The binder covered a mostly helical surface on its target, a Co-chaperone DjlA N-terminal domain-containing protein from Bacteroidota. On this surface, hydrophobic side chains lay among asparagines and charged residues.

Target sequence: MPNNRTNKTIAGYHLLMILSAVDYRIGAEEDAVIRDYIVEEFPFRVNLDKQMDIISNLRHDEWENHFQKMMDDFYDDSTEAERDSLLRFAIKLSAADNVITKEENYYLNLLFNAWKPE

Starting minibinder, 68 residues: SDITDEELYIIEKYLKAMNYLTNEEYEKSLKLMEKVKKLFEKVGASEKTMSLVDKNIEEIKSKIKEAQ

Predicted complex (target, then binder):
Amino acid sequence: MPNNRTNKTIAGYHLLMILSAVDYRIGAEEDAVIRDYIVEEFPFRVNLDKQMDIISNLRHDEWENHFQKMMDDFYDDSTEAERDSLLRFAIKLSAADNVITKEENYYLNLLFNAWKPE
Amino acid sequence: SDITDEELYIIEKYLKAMNYLTNEEYEKSLKLMEKVKKLFEKVGASEKTMSLVDKNIEEIKSKIKEAQ
Repeated sequence: MPNNRTNKTIAGYHLLMILSAVDYRIGAEEDAVIRDYIVEEFPFRVNLDKQMDIISNLRHDEWENHFQKMMDDFYDDSTEAERDSLLRFAIKLSAADNVITKEENYYLNLLFNAWKPE
Repeated sequence: SDITDEELYIIEKYLKAMNYLTNEEYEKSLKLMEKVKKLFEKVGASEKTMSLVDKNIEEIKSKIKEAQ
């Protein structure tokens, strides 16, 4: 496999951070909530500060392709239970104030279609 | 987890209904959102959730009238 495959911990962080970014919720509080989930669910030692820098440097027109790659990489490195857990967390994060934006809804549907095809 | 398997299924259908609305497929959106309402009622969803779904249904009906 190519050496550019992203492990599930990093891919999961990227997915959740992009979902927050499309809702304009890219503050230290949101990052902290996402990091807490990631380290609890995936106890690998990873440099999330570097990953946040990578995500923040993405142009908006790069987000969908990047999200798709992270979805694929996460799928390839994860169990059904881990995908289910991430999906449930993404919904809770997105619906925290009962508002799911049009773009956020689009990305959530990408996750459901890819991971829960039924 | 705070979300049950049954609730996850309903939420998936809710998101699809909102996607239909965004794509201006108003009749498909309405049909699915009314199904979503019944499913949420069956599981005893909160008054806040039921109000949100009702608001969406009224918006979709308004869009259908505007398109006619």

Every structure and binding outcome here was predicted, with no experimental measurement behind it.

At the start, the binder's N-terminal loop lay against target Arg88, Ile91 and Lys92. Its first helix ran across target Ile91, Phe112, Leu108 and Asn105, and its third helix reached target Asn98. Each variant below was made by changing the binder, always from the best design so far.

The first change was leucine 15 to phenylalanine, and the predicted outcome was a loss of affinity. Leu15, in the first helix, had rested on target Leu108 and Phe112, with backbone hydrogen bonds to Asn105 and Asn109. The variant could not be placed reliably, perhaps because the ring was too bulky, and leucine stayed.

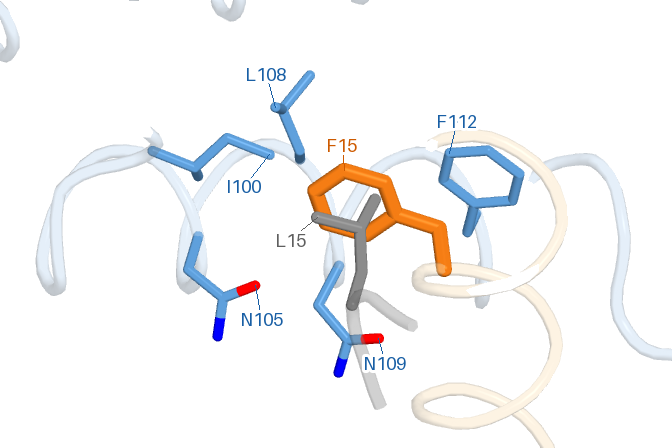
Leucine 15 to phenylalanine near target Leu108 and Phe112, with the old side chain gray, the new one orange and target residues blue. Throughout, dashed lines are the polar contacts of just the one model drawn; the text goes by what most predictions agree on, which may be fewer bonds.

The variant combining leucine 15 to isoleucine with lysine 48 to glutamate was predicted to bind more avidly than the start. Ile15 kept the backbone hydrogen bond to target Asn105 and nestled against Asn105, Leu108, Asn109 and Phe112. In the third helix, Glu48 hydrogen-bonded to target Asn98, where lysine had simply rested. Both changes were carried forward, although this comparison could not divide the credit.

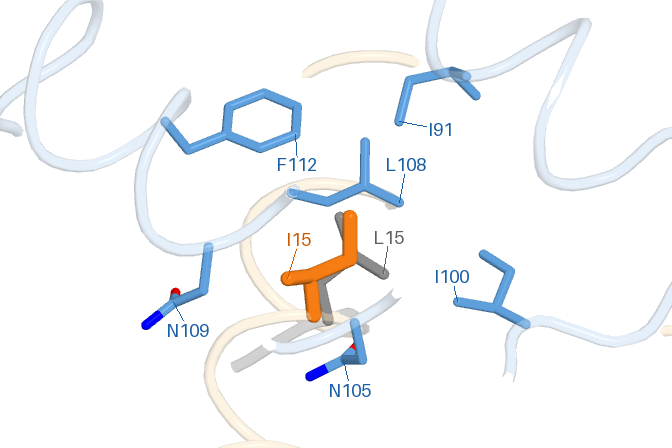
Leucine 15 to isoleucine among target Asn105, Leu108, Asn109 and Phe112.

On changing isoleucine 3 to leucine, predicted binding went down sharply. Ile3 had tied the binder's loop to target Arg88 through a backbone hydrogen bond while lying against Ile91 and Lys92. No dependable pose emerged for the variant. Because leucine is the same size but branches farther from the backbone, shape probably mattered here.

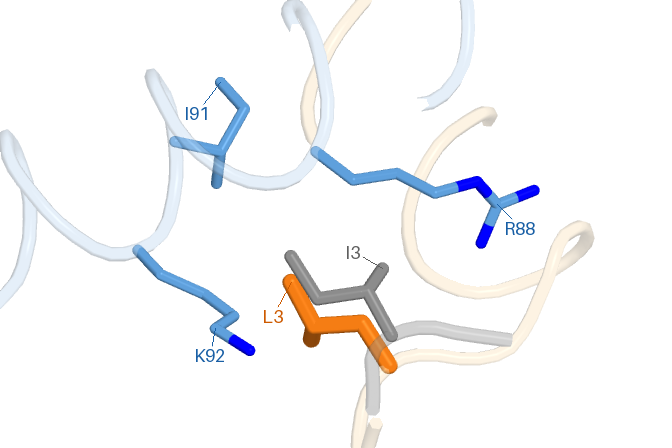
Isoleucine 3 to leucine, overlaid on the earlier pose beside target Arg88, Ile91 and Lys92.

Following isoleucine 11 to leucine, the target was expected to be bound less well than by the best design so far. Ile11, in the first helix, had leaned on target Ile91. With leucine the binder's placement became uncertain, leaving no contacts to explain the loss.

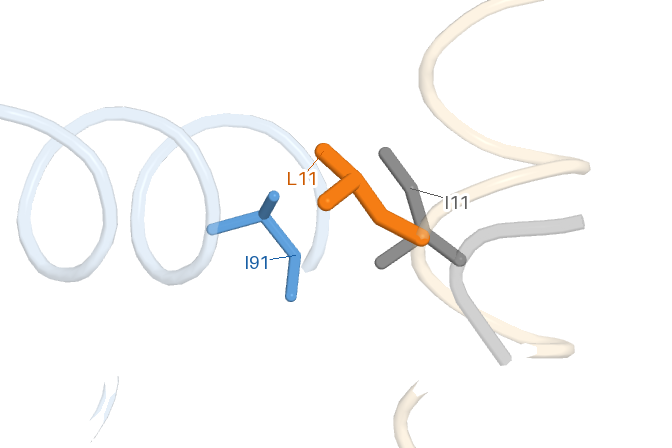
Isoleucine 11 to leucine beside target Ile91.

Next came isoleucine 3 to glutamine, with a large predicted loss of affinity. The model gave no trustworthy arrangement, but a polar amide was plausibly a poor substitute for hydrocarbon against target Ile91 and the aliphatic stem of Lys92.

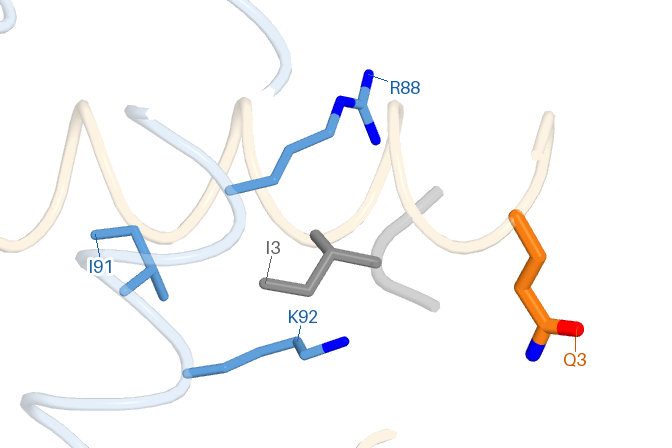
Isoleucine 3 to glutamine, overlaid on the earlier pose beside target Arg88, Ile91 and Lys92.

The variant pairing aspartate 5 to glutamine with isoleucine 15 to leucine was predicted to bind far less avidly than the best design so far. Asp5, early in the first helix, had formed a salt bridge with target Arg88, which neutral glutamine cannot reproduce. Leucine also undid the isoleucine's fit near target Asn105 and Phe112. The pose was unresolved, and either change could have been responsible.

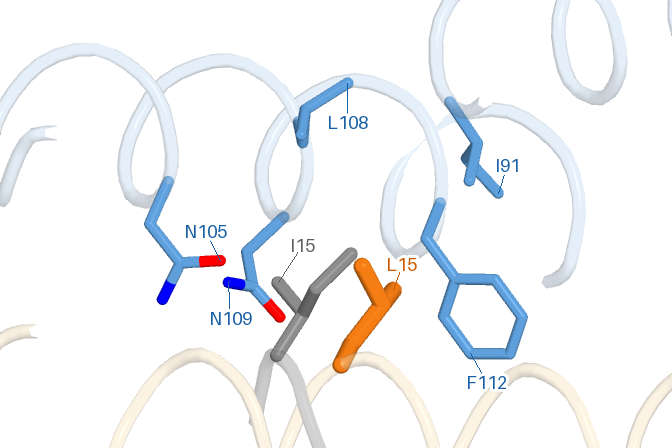
Isoleucine 15 to leucine among target Asn105, Leu108, Asn109 and Phe112.

When aspartate 2 to tyrosine was made together with glutamate 12 to methionine, computed binding fell steeply. In the loop, Asp2 had only grazed target Lys92, while Glu12 in the first helix had lain against target Phe112. Two negative charges disappeared at once, and without a credible pose the cause remained open.

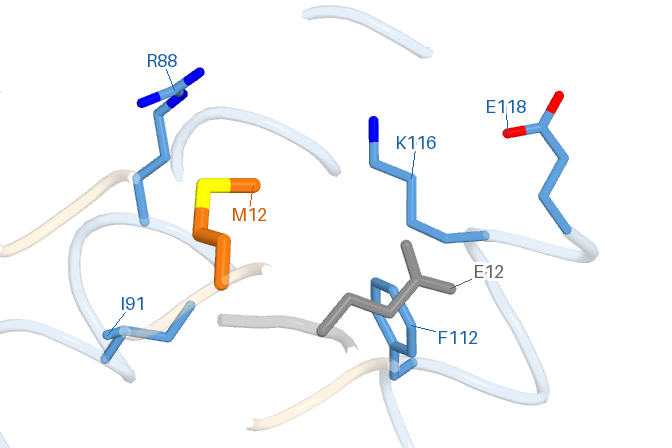
Glutamate 12 to methionine near target Phe112, Lys116 and Glu118.

After glutamate 48 to lysine, the target was expected to be bound better than by the best design so far. The restored lysine traded a hydrogen bond to target Asn98 for simple packing, which did not obviously explain the gain. This variant was carried forward. It differed from the start only by Ile15, showing that isoleucine was favorable on its own.

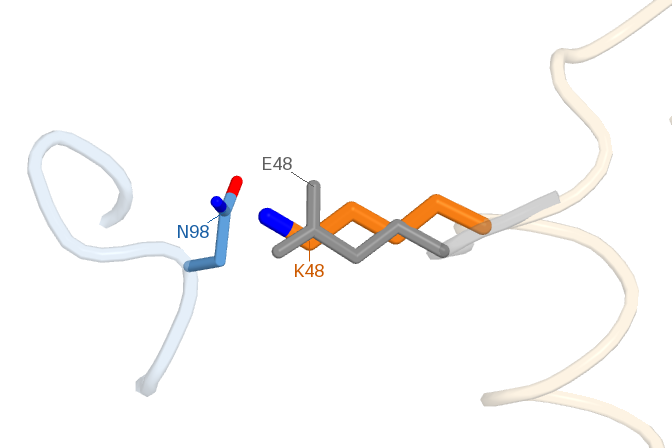
Glutamate 48 to lysine beside target Asn98.

For threonine 4 to tryptophan, the prediction was a large loss of affinity. Thr4 had scarcely reached target Arg88, yet the variant had no convincing placement. The large ring may have disturbed the loop between the binder's Ile3 and Asp5.

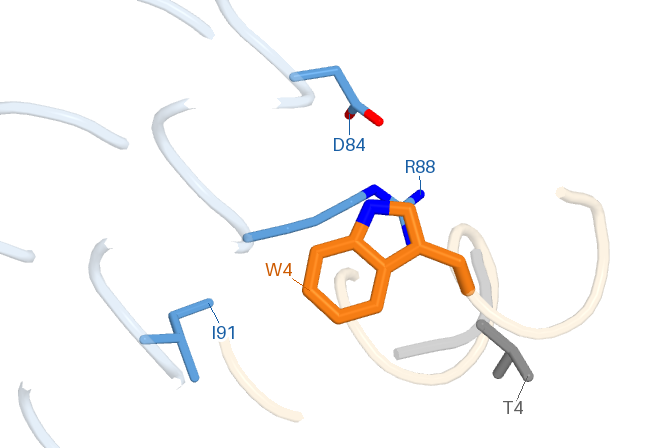
Threonine 4 to tryptophan, overlaid on the earlier pose near target Asp84, Arg88 and Ile91.

The aspartate 2 to tryptophan variant was modelled as binding far less avidly than the best design so far. In that design, Asp2 formed a salt bridge with target Lys92. Exchanging this charge pair for bulk may have unsettled the loop, though the new contacts could not be established.

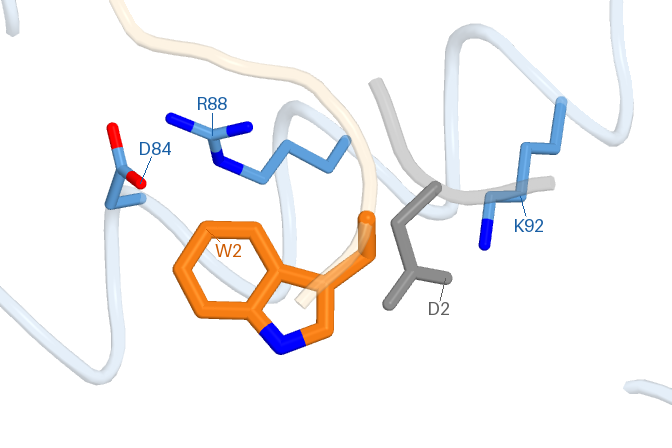
Aspartate 2 to tryptophan, overlaid on the earlier pose near target Asp84, Arg88 and Lys92.

On changing glutamate 12 to phenylalanine, predicted binding dropped greatly. Glu12 had rested on target Phe112, and although aromatic rings often pair well, no reliable complex emerged. The position may have suited a side chain with a polar tip.

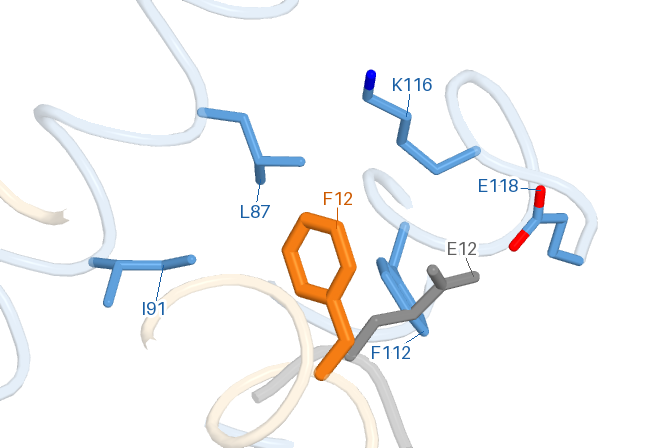
Glutamate 12 to phenylalanine near target Phe112, Lys116 and Glu118.

Following isoleucine 11 to tryptophan, the target was expected to be bound far better than by the best design so far. Trp11 lay on target Ile91, as isoleucine had, but new packing appeared elsewhere: binder Ile3 against target Arg88, and binder Leu8 against target Asp84 and Leu87. The broad indole ring probably covered Ile91 more fully and helped seat the neighboring residues. Trp11 was carried forward.

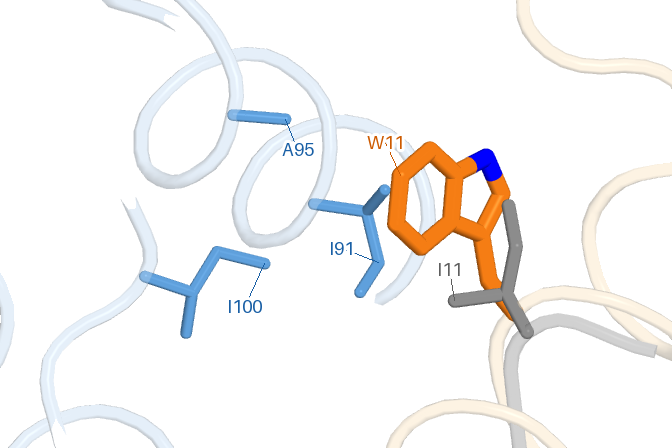
Isoleucine 11 to tryptophan near target Ile91, Ala95 and Ile100.

Then came glutamate 12 to tyrosine, with a predicted loss of affinity. Tyr12 kept the contact with target Phe112, reached Glu118 and hydrogen-bonded to Asn113. Binder Ser51 also gained a hydrogen bond to target Asn98, while binder Ile15 lost its packing against target Asn105. The added contacts may have come at the expense of a better fit along the helix.

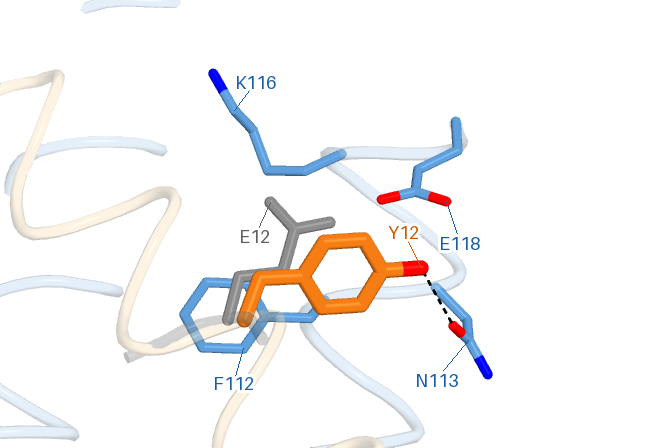
Glutamate 12 to tyrosine among target Phe112, Asn113, Lys116 and Glu118.

The variant joining glutamate 12 to leucine with lysine 16 to glutamate was predicted to bind far less avidly than the best design so far. The binder shifted, so that Leu12 met target Ile91 instead of Phe112. Glu16 took over Phe112, whereas Lys16 had only brushed target Asn109 and Glu118. Binder Leu8 and Trp11 found new partners, but Ile3 lost its hold on target Arg88 and Ile91. That loss probably hurt, though neither change could be singled out.

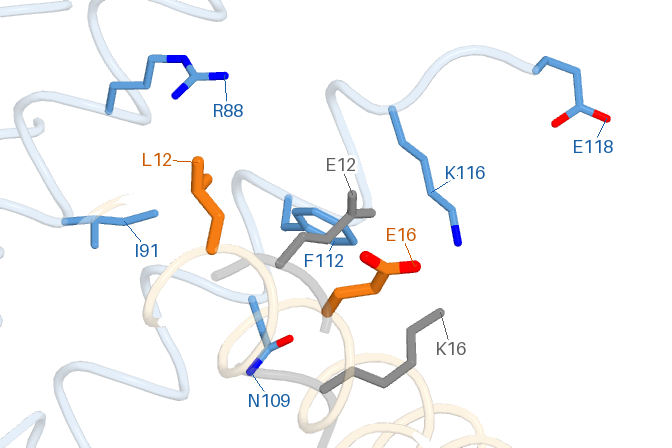
Glutamate 12 to leucine and lysine 16 to glutamate near target Ile91, Asn109, Phe112 and Glu118.

On changing lysine 48 to glutamine, predicted binding stayed about level. Both side chains made only glancing contact with target Asn98, suggesting that the positive charge contributed little. Lysine was retained.

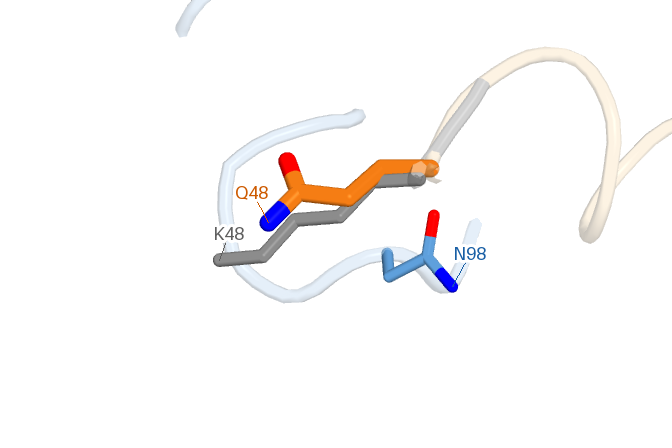
Lysine 48 to glutamine beside target Asn98.

After isoleucine 3 to valine, the target was expected to be bound about as well as by the best design so far. Val3 lost the backbone hydrogen bond to target Arg88 but still fitted against Arg88, Ile91 and Lys92. Valine shares isoleucine's branch at the beta carbon, which leucine and glutamine lack, so this shape was probably what the site needed. Isoleucine stayed.

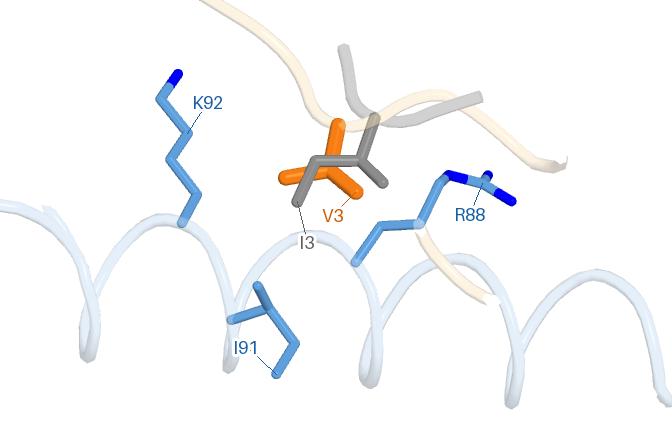
Isoleucine 3 to valine beside target Arg88, Ile91 and Lys92.

The best design overall carried isoleucine 11 to tryptophan and leucine 15 to isoleucine. It had a confidently modelled interface and was predicted to bind far better than the start.

Final sequence: SDITDEELYIWEKYIKAMNYLTNEEYEKSLKLMEKVKKLFEKVGASEKTMSLVDKNIEEIKSKIKEAQ

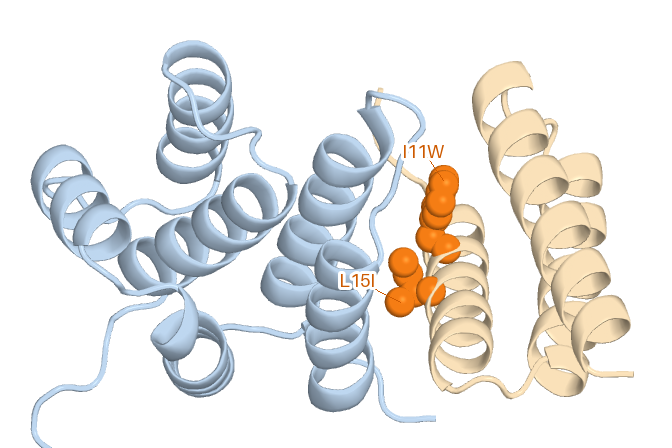
The final complex, with the target pale blue, the binder pale orange and the changed side chains, Trp11 and Ile15, as orange spheres.

Against this target, the predictions favored an interface carried by the binder's N-terminal loop and first helix. They preferred a beta-branched hydrophobic residue at position 3 against target Arg88, Ile91 and Lys92, tryptophan at 11 over target Ile91, and isoleucine at 15 among target Asn105, Leu108, Asn109 and Phe112. Glutamate at 12, beside target Phe112, was preferred to phenylalanine or tyrosine. The favored design also kept Asp5 paired with target Arg88, and Leu8 spanning target Leu87, Arg88 and Phe112, although neither was tested alone. At the peripheral position 48, lysine and glutamine served about equally, and glutamate did less well than lysine.

The predictions argued against tryptophan at binder positions 2 and 4, leucine or glutamine at 3, hydrophobic replacements at 12 and phenylalanine at 15. Even leucine fell short of isoleucine at 3, 11 and 15, so this surface appeared to need the right side-chain shape as well as hydrophobicity.